# Fitting a minibinder to RNA polymerase subunit sigma-24

How can a small protein cover an oily surface while satisfying the charges around it? That is the problem posed by this mostly helical site on RNA polymerase subunit sigma-24 from Actinomycetes. Burying hydrocarbon is favorable, but taking water away from a charged group is costly unless a partner replaces it. Every structure and outcome here is computed, and nothing has been measured.

Target sequence: MVDFEIQELGTRLASGDKAALAESYERWGALIHTVALRSLGNAEEAADVTQNTFISAWNSRANFNPEAGPVPAWLVGIARRRIADTYRRTSRQREMAVAEVHEPSTASPVRFEPNPDQVVDQVILADELDQLGDPAGHIMRLAFYEDLTHQQISERLELPLGTVKSHIKRSLSKMRIRLEVTHAAL

Starting binder: MTRLERLLYQLRLNIKAAFIMPDDPEFKEGLKKALKLFKEADPNEEYADLVEMAEERVKEVDSR

Predicted complex (target, then binder):
């Protein structure tokens, strides 16, 4: 189910409401920073990406379509592009530093796997699971990260099996619906 | 997110969802839809291993 407050915020942002930008930063600035930090491994670069993401969001607000997707998905899309640009800009320096240090065994897969897009997706998933609240969030973390069966989760958390199944189904359906609608065009 | 990035994330999510809820028709059909859309978006088969994993998961849920 779509969050009406997030939909309204997106409409306000697209219409040029500066308070909507500030509110967006308050709500998702930490998420964007975490995404950038885990993708780049450099706090100064992550801070720059975070600032530039919100600057870019404001400058391109007229292109944001709130019907195509919620504000945080759009912000993540901008951040992905900024992360890629930052990574590309610094990759020449990283290649030179590796060559000078001669760490060939550790430098051979310069193409980090997982790639930055996979890291971003993992961070987003973790954030969404954290926002489910209890007991749904705990149930889903056990299912996603520990691969426990419904019965094992039921035993671990001392919850009825039907309760576990209901939370899992509702949580998965909610997550699928939220993530299907990412049409933030640039 | 580009269309390919969105479909990639959706496919990964649906693979996991079908694993977690293997008997639920909604997630079984969701996986099949996500897989079809992704294959149409990846004509050069750059993600062949992921597609194979997804096809194996479809076989597993269909056998139930």
């Amino acid at each position: 189910m779509v969050d009406f407050e997030i939909q309204e915020l997106g409409t306000r942002l697209a219409s040029g409401d500066k308070a909507a930008l500030a509110e967006s930063y308050e709500r998702w600035g930490a998420l964007i920073h975490t995404v950038a930090l885990r993708s780049l491994g450099n706090a100064e670069e992550a801070a720059d990406v975070t600032q530039n993401t919100f600057i870019s969001a404001w400058n391109s607000r007229a292109n944001f379509n709130p019907e195509a997707g919620p504000v945080p998905a759009w912000l993540v899309g901008i951040a992905r592009r900024r992360i890629a640009d930052t990574y590309r800009r610094t990759s020449r320096q990283r290649e030179m530093a590796v060559a000078e240090v001669h760490e060939p065994s550790t430098a051979s897969p310069v193409r980090f796997e997982p790639n930055p897009d996979q890291v971003v997706d993992q961070v987003i998933l973790a954030d969404e699971l954290d926002q489910l609240g209890d007991p749904a969030g705990h149930i889903m973390r056990l299912a996603f990260y520990e691969d426990l069966t419904h019965q094992q989760i039921s035993e671990r958390l001392e919850l009825p099996l039907g309760t576990v199944k209901s939370h899992i189904k509702r949580s998965l359906s909610k997550m699928r619906i939220r993530l299907e609608v990412t049409h933030a065009a640039l | 997110m580009t269309r390919l990035e969105r479909l990639l994330y959706q496919l990964r999510l649906n693979i996991k969802a079908a694993f977690i809820m293997p008997d639920d028709p909604e997630f079984k059909e969701g996986l099949k839809k996500a897989l079809k859309l992704f294959k149409e978006a990846d004509p050069n088969e750059e993600y062949a291993d992921l597609v194979e994993m997804a096809e194996e998961r479809v076989k597993e849920v269909d056998s139930r």

The binder has 64 residues, and every residue named with a higher number belongs to the target. Its first helix lays L13, A17 and I20 on a patch that includes the target's F144 and L172, while the following loop and second helix face K169 and R176. Each step edits the working design, the best so far, and is compared with it.

## Step 1: Position 10

Assume Q to H at position 10 is introduced. Is binding predicted to drop?

Prediction: No, it stays about level. In the first helix, Q10 touches the target's L179 and E180 and hydrogen-bonds to the L179 backbone. Histidine keeps only the packing against L179, which suggests that the hydrogen bond contributes little. The working design keeps glutamine.

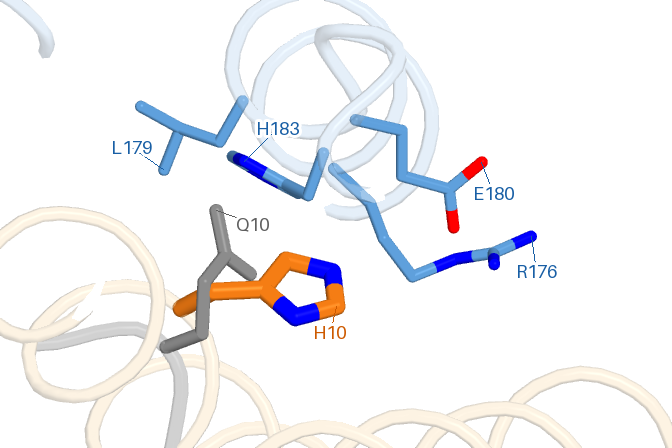
Q to H at position 10, with the old side chain gray, the new one orange, and target residues R176, L179, E180 and H183 blue. Only one of the repeated predictions is pictured each time, with dashes for its possible hydrogen bonds; the description keeps to bonds found in a majority of the models.

## Step 2: Positions 6 and 24

With R to K at position 6 and D to P at position 24, would you expect a stronger or weaker binder?

Prediction: Weaker. R6 only grazes the target's L179, while D24, in the loop, forms a salt bridge with K169. The variant cannot be placed reliably on the target. Proline removes a charge and restricts the backbone, a plausible cause, but the two edits cannot be judged separately. Neither is kept.

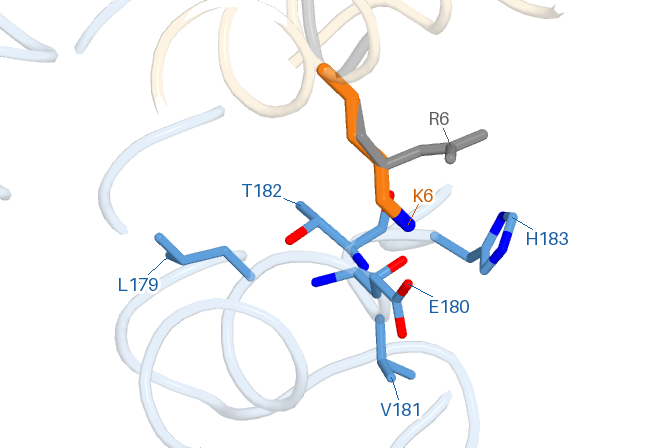
R to K at position 6, overlaid on the earlier design's pose near target residues L179, E180 and H183.

## Step 3: Position 27

Were the binder to carry F to Y at position 27, how would it fare against the working design?

Prediction: Likely worse. From the second helix, F27 rests against the target's K169, L172 and R176. Tyrosine adds a hydroxyl that may be hard to accommodate there, although the variant's placement is too uncertain to show this. Phenylalanine stays.

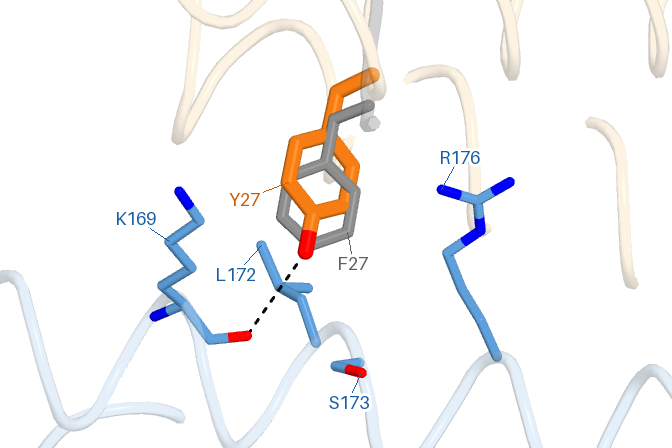
F to Y at position 27, beside target residues K169, L172, S173 and R176.

## Step 4: Position 16

Is K to I at position 16 expected to enhance or reduce affinity?

Prediction: It is expected to reduce it. K16, on the first helix, lies against the target's F144, hydrogen-bonds to its backbone and pairs with D147. Isoleucine can supply neither polar interaction, and no dependable binding arrangement emerges. Lysine stays.

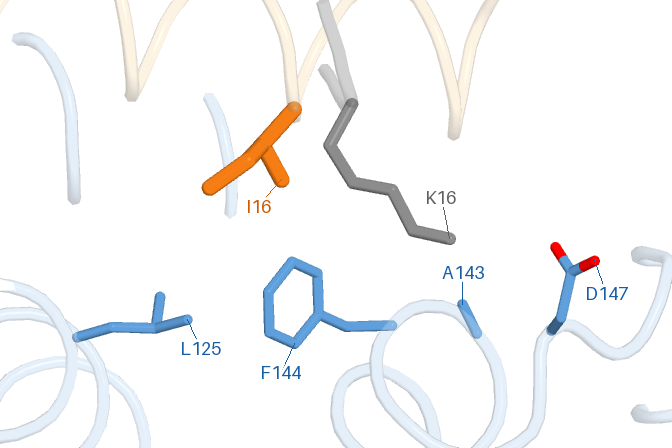
K to I at position 16, with target residues L125, A143, F144 and D147.

## Step 5: Position 27

Suppose F to L at position 27 is introduced. Is binding predicted to drop?

Prediction: Yes, it drops. Leucine is hydrophobic too, but offers less surface to the target's K169, L172 and R176, and its contacts remain unresolved. Since tyrosine also loses, the position seems to prefer a flat, wholly nonpolar ring. F27 is retained.

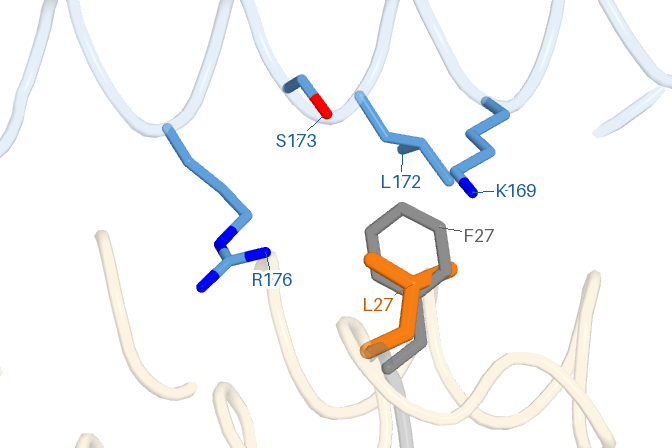
F to L at position 27, with target residues K169, L172, S173 and R176.

## Step 6: Positions 9 and 19

If Y to E at position 9 and F to Y at position 19 were made, would you call the result stronger or weaker?

Prediction: Weaker. On the first helix, Y9 leans on the target's D121 and L179, while F19 just brushes D147. The variant has no well-defined placement. Glutamate may be repelled by D121, though its effect is not isolated. Both edits are dropped.

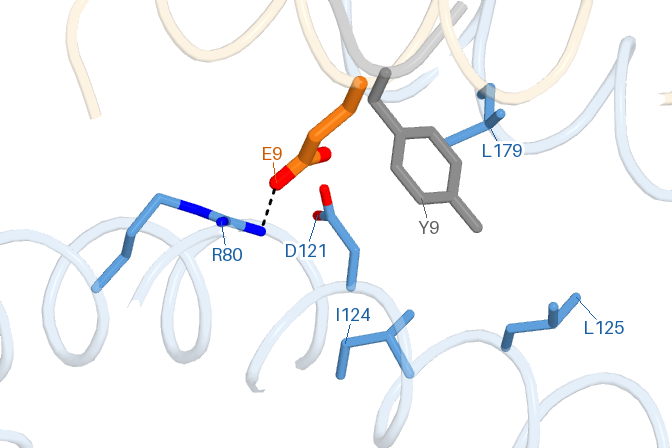
Y to E at position 9, near target residues D121, I124, L125 and L179.

## Step 7: Position 8

Were the binder to carry L to R at position 8, how would it compare with the working design?

Prediction: Likely far better. L8, on the first helix, makes no lasting contact with the target. Arginine reaches D117 and forms salt bridges with both D117 and D121, so a long, positive side chain appears well matched to this acidic pair. Elsewhere, M1 now meets I124 and R6 meets H183 and L186, while Q10 lets go of L179 and E180. This becomes the working design.

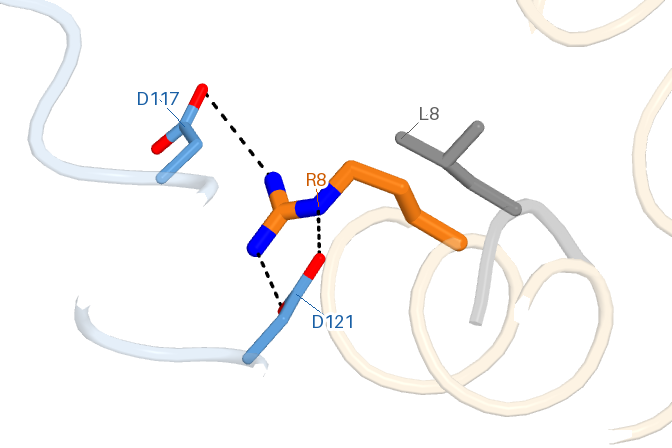
L to R at position 8, with target residues D117 and D121.

## Step 8: Position 16

With R8 in place, is K to I at position 16 expected to enhance or reduce affinity?

Prediction: It is expected to reduce it greatly. Lysine's packing against the target's F144 and its salt bridge with D147 give way to an uncertain placement. The new bridges at position 8 apparently cannot compensate, and K16 remains.

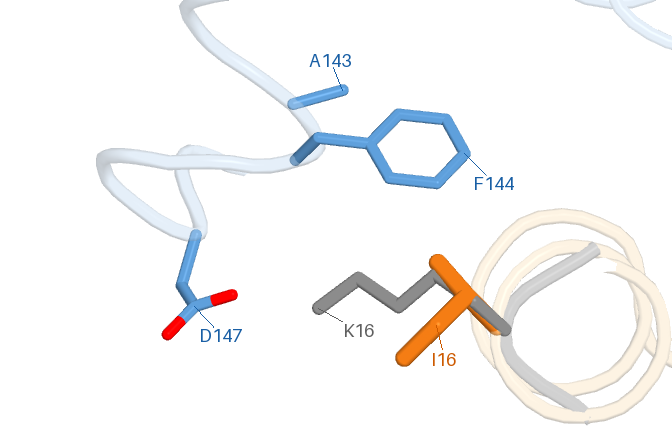
K to I at position 16, overlaid on the earlier design's pose beside target residues A143, F144 and D147.

## Step 9: Position 13

Assume L to F at position 13 is introduced. Is binding predicted to drop?

Prediction: No, it rises. L13, midway along the first helix, touches the target's F144 and M175. Phenylalanine keeps both and extends to L172, R176 and L179, probably filling hydrophobic space that leucine leaves open. The binder's M21 also gains packing with L172, and D24 with K169. F13 joins the working design.

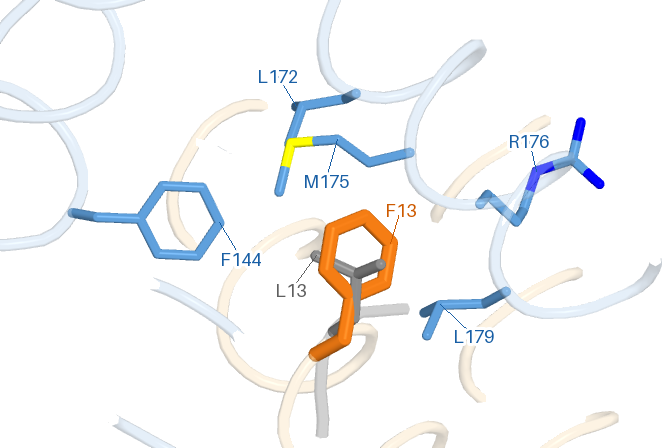
L to F at position 13, among target residues F144, L172, M175, R176 and L179.

## Step 10: Position 16

If K to V at position 16 were made, would you expect a stronger or weaker binder?

Prediction: Much weaker. Lysine offers hydrocarbon to the target's F144 and a charged tip to D147. Valine is short, branched and neutral, and the variant finds no convincing position on the target. As with isoleucine, hydrophobicity alone seems insufficient. The edit is discarded.

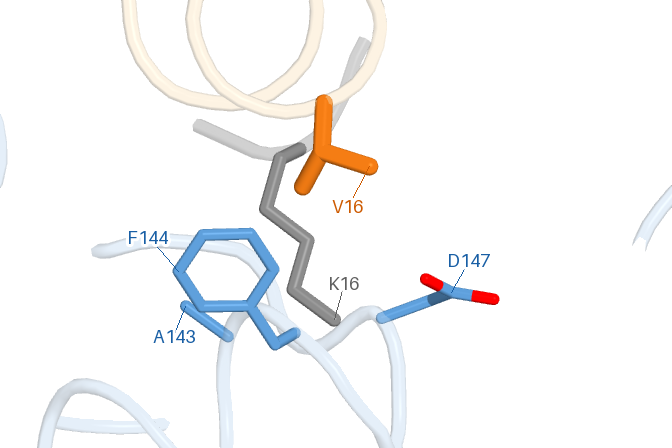
K to V at position 16, with target residues A143, F144 and D147.

## Step 11: Positions 12 and 13

How would a binder carrying R to S at position 12 and F to I at position 13 fare against the working design?

Prediction: Likely far worse. R12 forms a salt bridge with the target's D121, which serine hardly reaches. Isoleucine retains only F144 among the ring's partners. Packing also disappears between I20 and A143, M21 and L172, and D24 and K169. Either edit could account for much of the loss, and neither is kept.

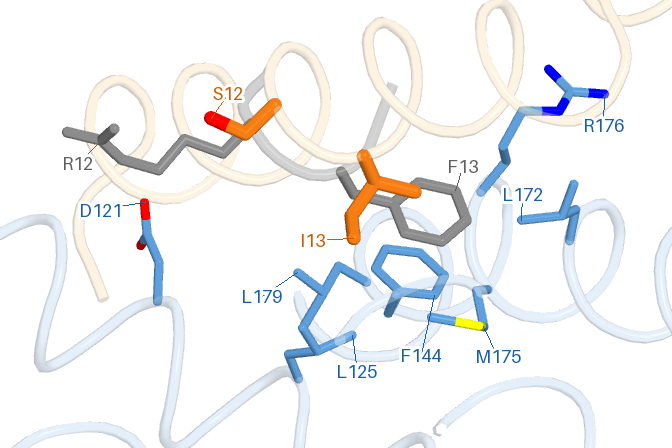
R to S at position 12 and F to I at position 13, with target residues including D121, F144, L172 and M175.

## Step 12: Position 16

Is K to R at position 16 expected to enhance or reduce affinity?

Prediction: It is expected to reduce it. Arginine preserves the contact with the target's F144 and the bridge to D147, and makes a hydrogen bond to the F144 backbone that lysine lacks in this working design. The contacts do not explain the loss. Lysine stays.

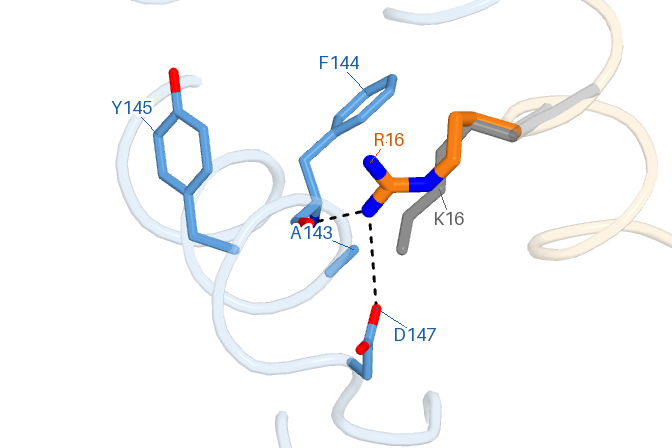
K to R at position 16, with target residues A143, F144, Y145 and D147.

## Step 13: Position 49

Suppose D to S at position 49 is introduced. Is binding predicted to drop?

Prediction: No, it stays about level. This position lies on the third helix, where neither side chain keeps contact with the target, so there is probably little to gain or lose. The working design is unchanged.

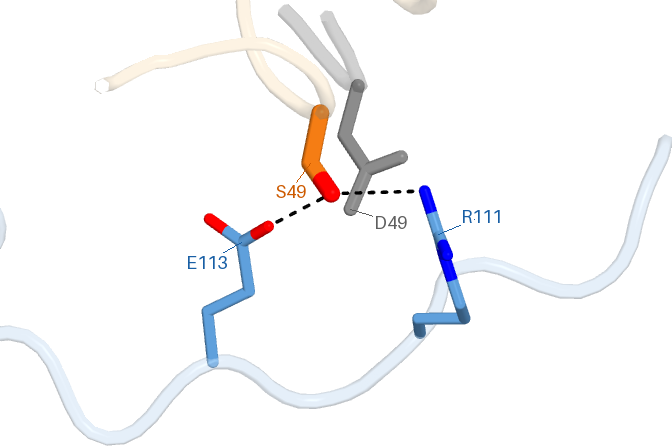
D to S at position 49, shown with target residues R111 and E113.

## Step 14: Position 13

If F to Y at position 13 were made, would you call the result stronger or weaker?

Prediction: Weaker. Tyrosine keeps all the ring's partners and adds a hydrogen bond to the backbone of the target's L172. That bond may not repay the cost of stripping water from a hydroxyl in such oily surroundings. F13 is retained.

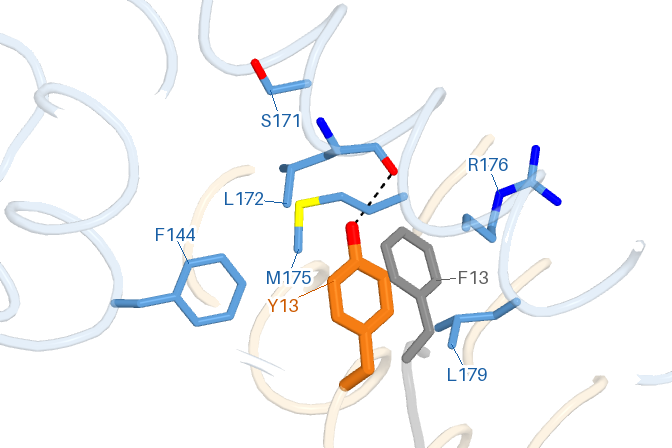
F to Y at position 13, among target residues F144, L172, M175, R176 and L179.

## Step 15: Position 26

Were the binder to carry E to R at position 26, how would it compare with the working design?

Prediction: Likely far worse. E26, on the second helix, forms salt bridges with the target's K169 and R176 and hydrogen-bonds to S173. Arginine keeps a bond to S173 but brings positive charge close to both basic residues, and the binder's D24 loses its hold on K169. Repulsion replacing attraction is the likely cause. Glutamate stays.

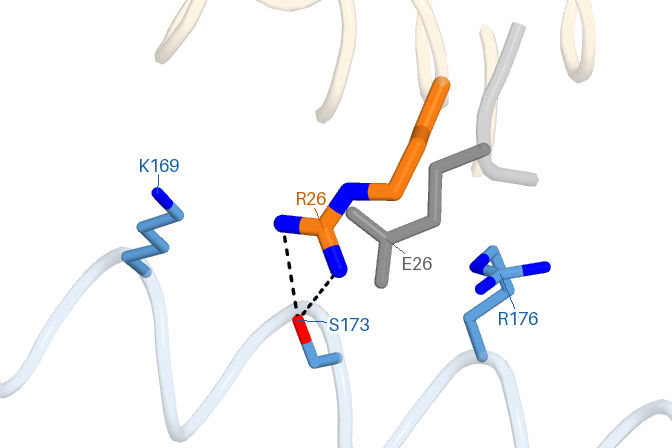
E to R at position 26, with target residues K169, S173 and R176.

## Step 16: Positions 6 and 9

Are R to V at position 6 and Y to I at position 9 together expected to enhance or reduce affinity?

Prediction: They are expected to enhance it. Valine keeps contact with the target's H183 but gives up L186. Isoleucine keeps D121, I124 and L125 but gives up L179. Compact nonpolar side chains may seat the first helix more comfortably, although the contacts alone do not explain the gain and neither edit can claim it. Both are carried forward.

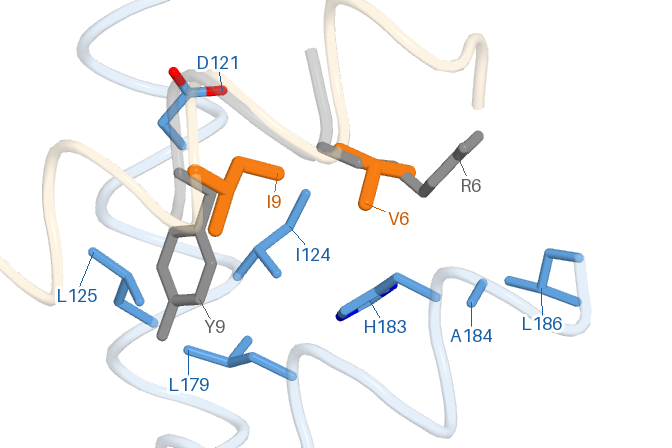
R to V at position 6 and Y to I at position 9, with target residues including D121, I124, L125 and H183.

## Step 17: Position 13

Assume F to Y at position 13 is introduced alongside V6 and I9. Is binding predicted to drop?

Prediction: Yes, it drops. Both rings now touch the target's L125 as well as their earlier partners, and tyrosine again bonds to the L172 backbone. The repeated loss supports the idea that a hydroxyl is costly to bury here. Phenylalanine stays.

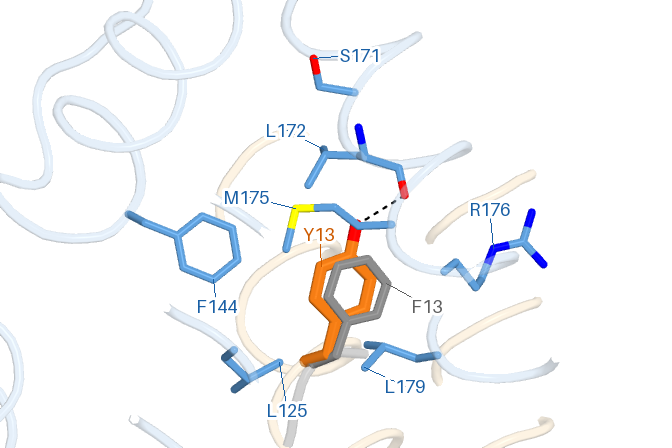
F to Y at position 13, among target residues L125, F144, L172, M175 and L179.

## What this target wants

The best design overall comes from step 16 and is predicted to bind far better than the start, with a confidently modelled interface. It carries R to V at position 6, L to R at position 8, Y to I at position 9 and L to F at position 13.

Final binder: MTRLEVLRIQLRFNIKAAFIMPDDPEFKEGLKKALKLFKEADPNEEYADLVEMAEERVKEVDSR

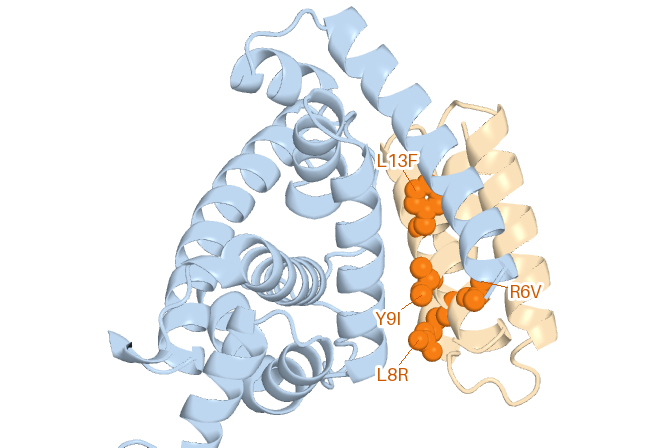
The final complex, with the target pale blue, the binder pale orange and side chains that differ from the start as orange spheres.

The predictions favor a hydrophobic center, with phenylalanine at binder position 13 against the target's F144, L172 and M175. A17, I20, M21 and a second phenylalanine at position 27 gather around L172. Earlier in the first helix, the compact V6 and I9 are favored as a pair.

Around that center, they favor charges that complement each part of the rim. The binder's R8 and R12 face the acidic stretch containing D117 and D121, while D24 and E26 face the basic one containing K169 and R176. Position 16 does best with lysine, which lies along F144 to reach D147.

The predictions argue against positive charge at position 26, isoleucine, valine or even arginine at position 16, and either leucine or tyrosine at positions 13 and 27. An added hydrogen bond is no guarantee of better predicted binding, since the whole side chain must suit its surroundings.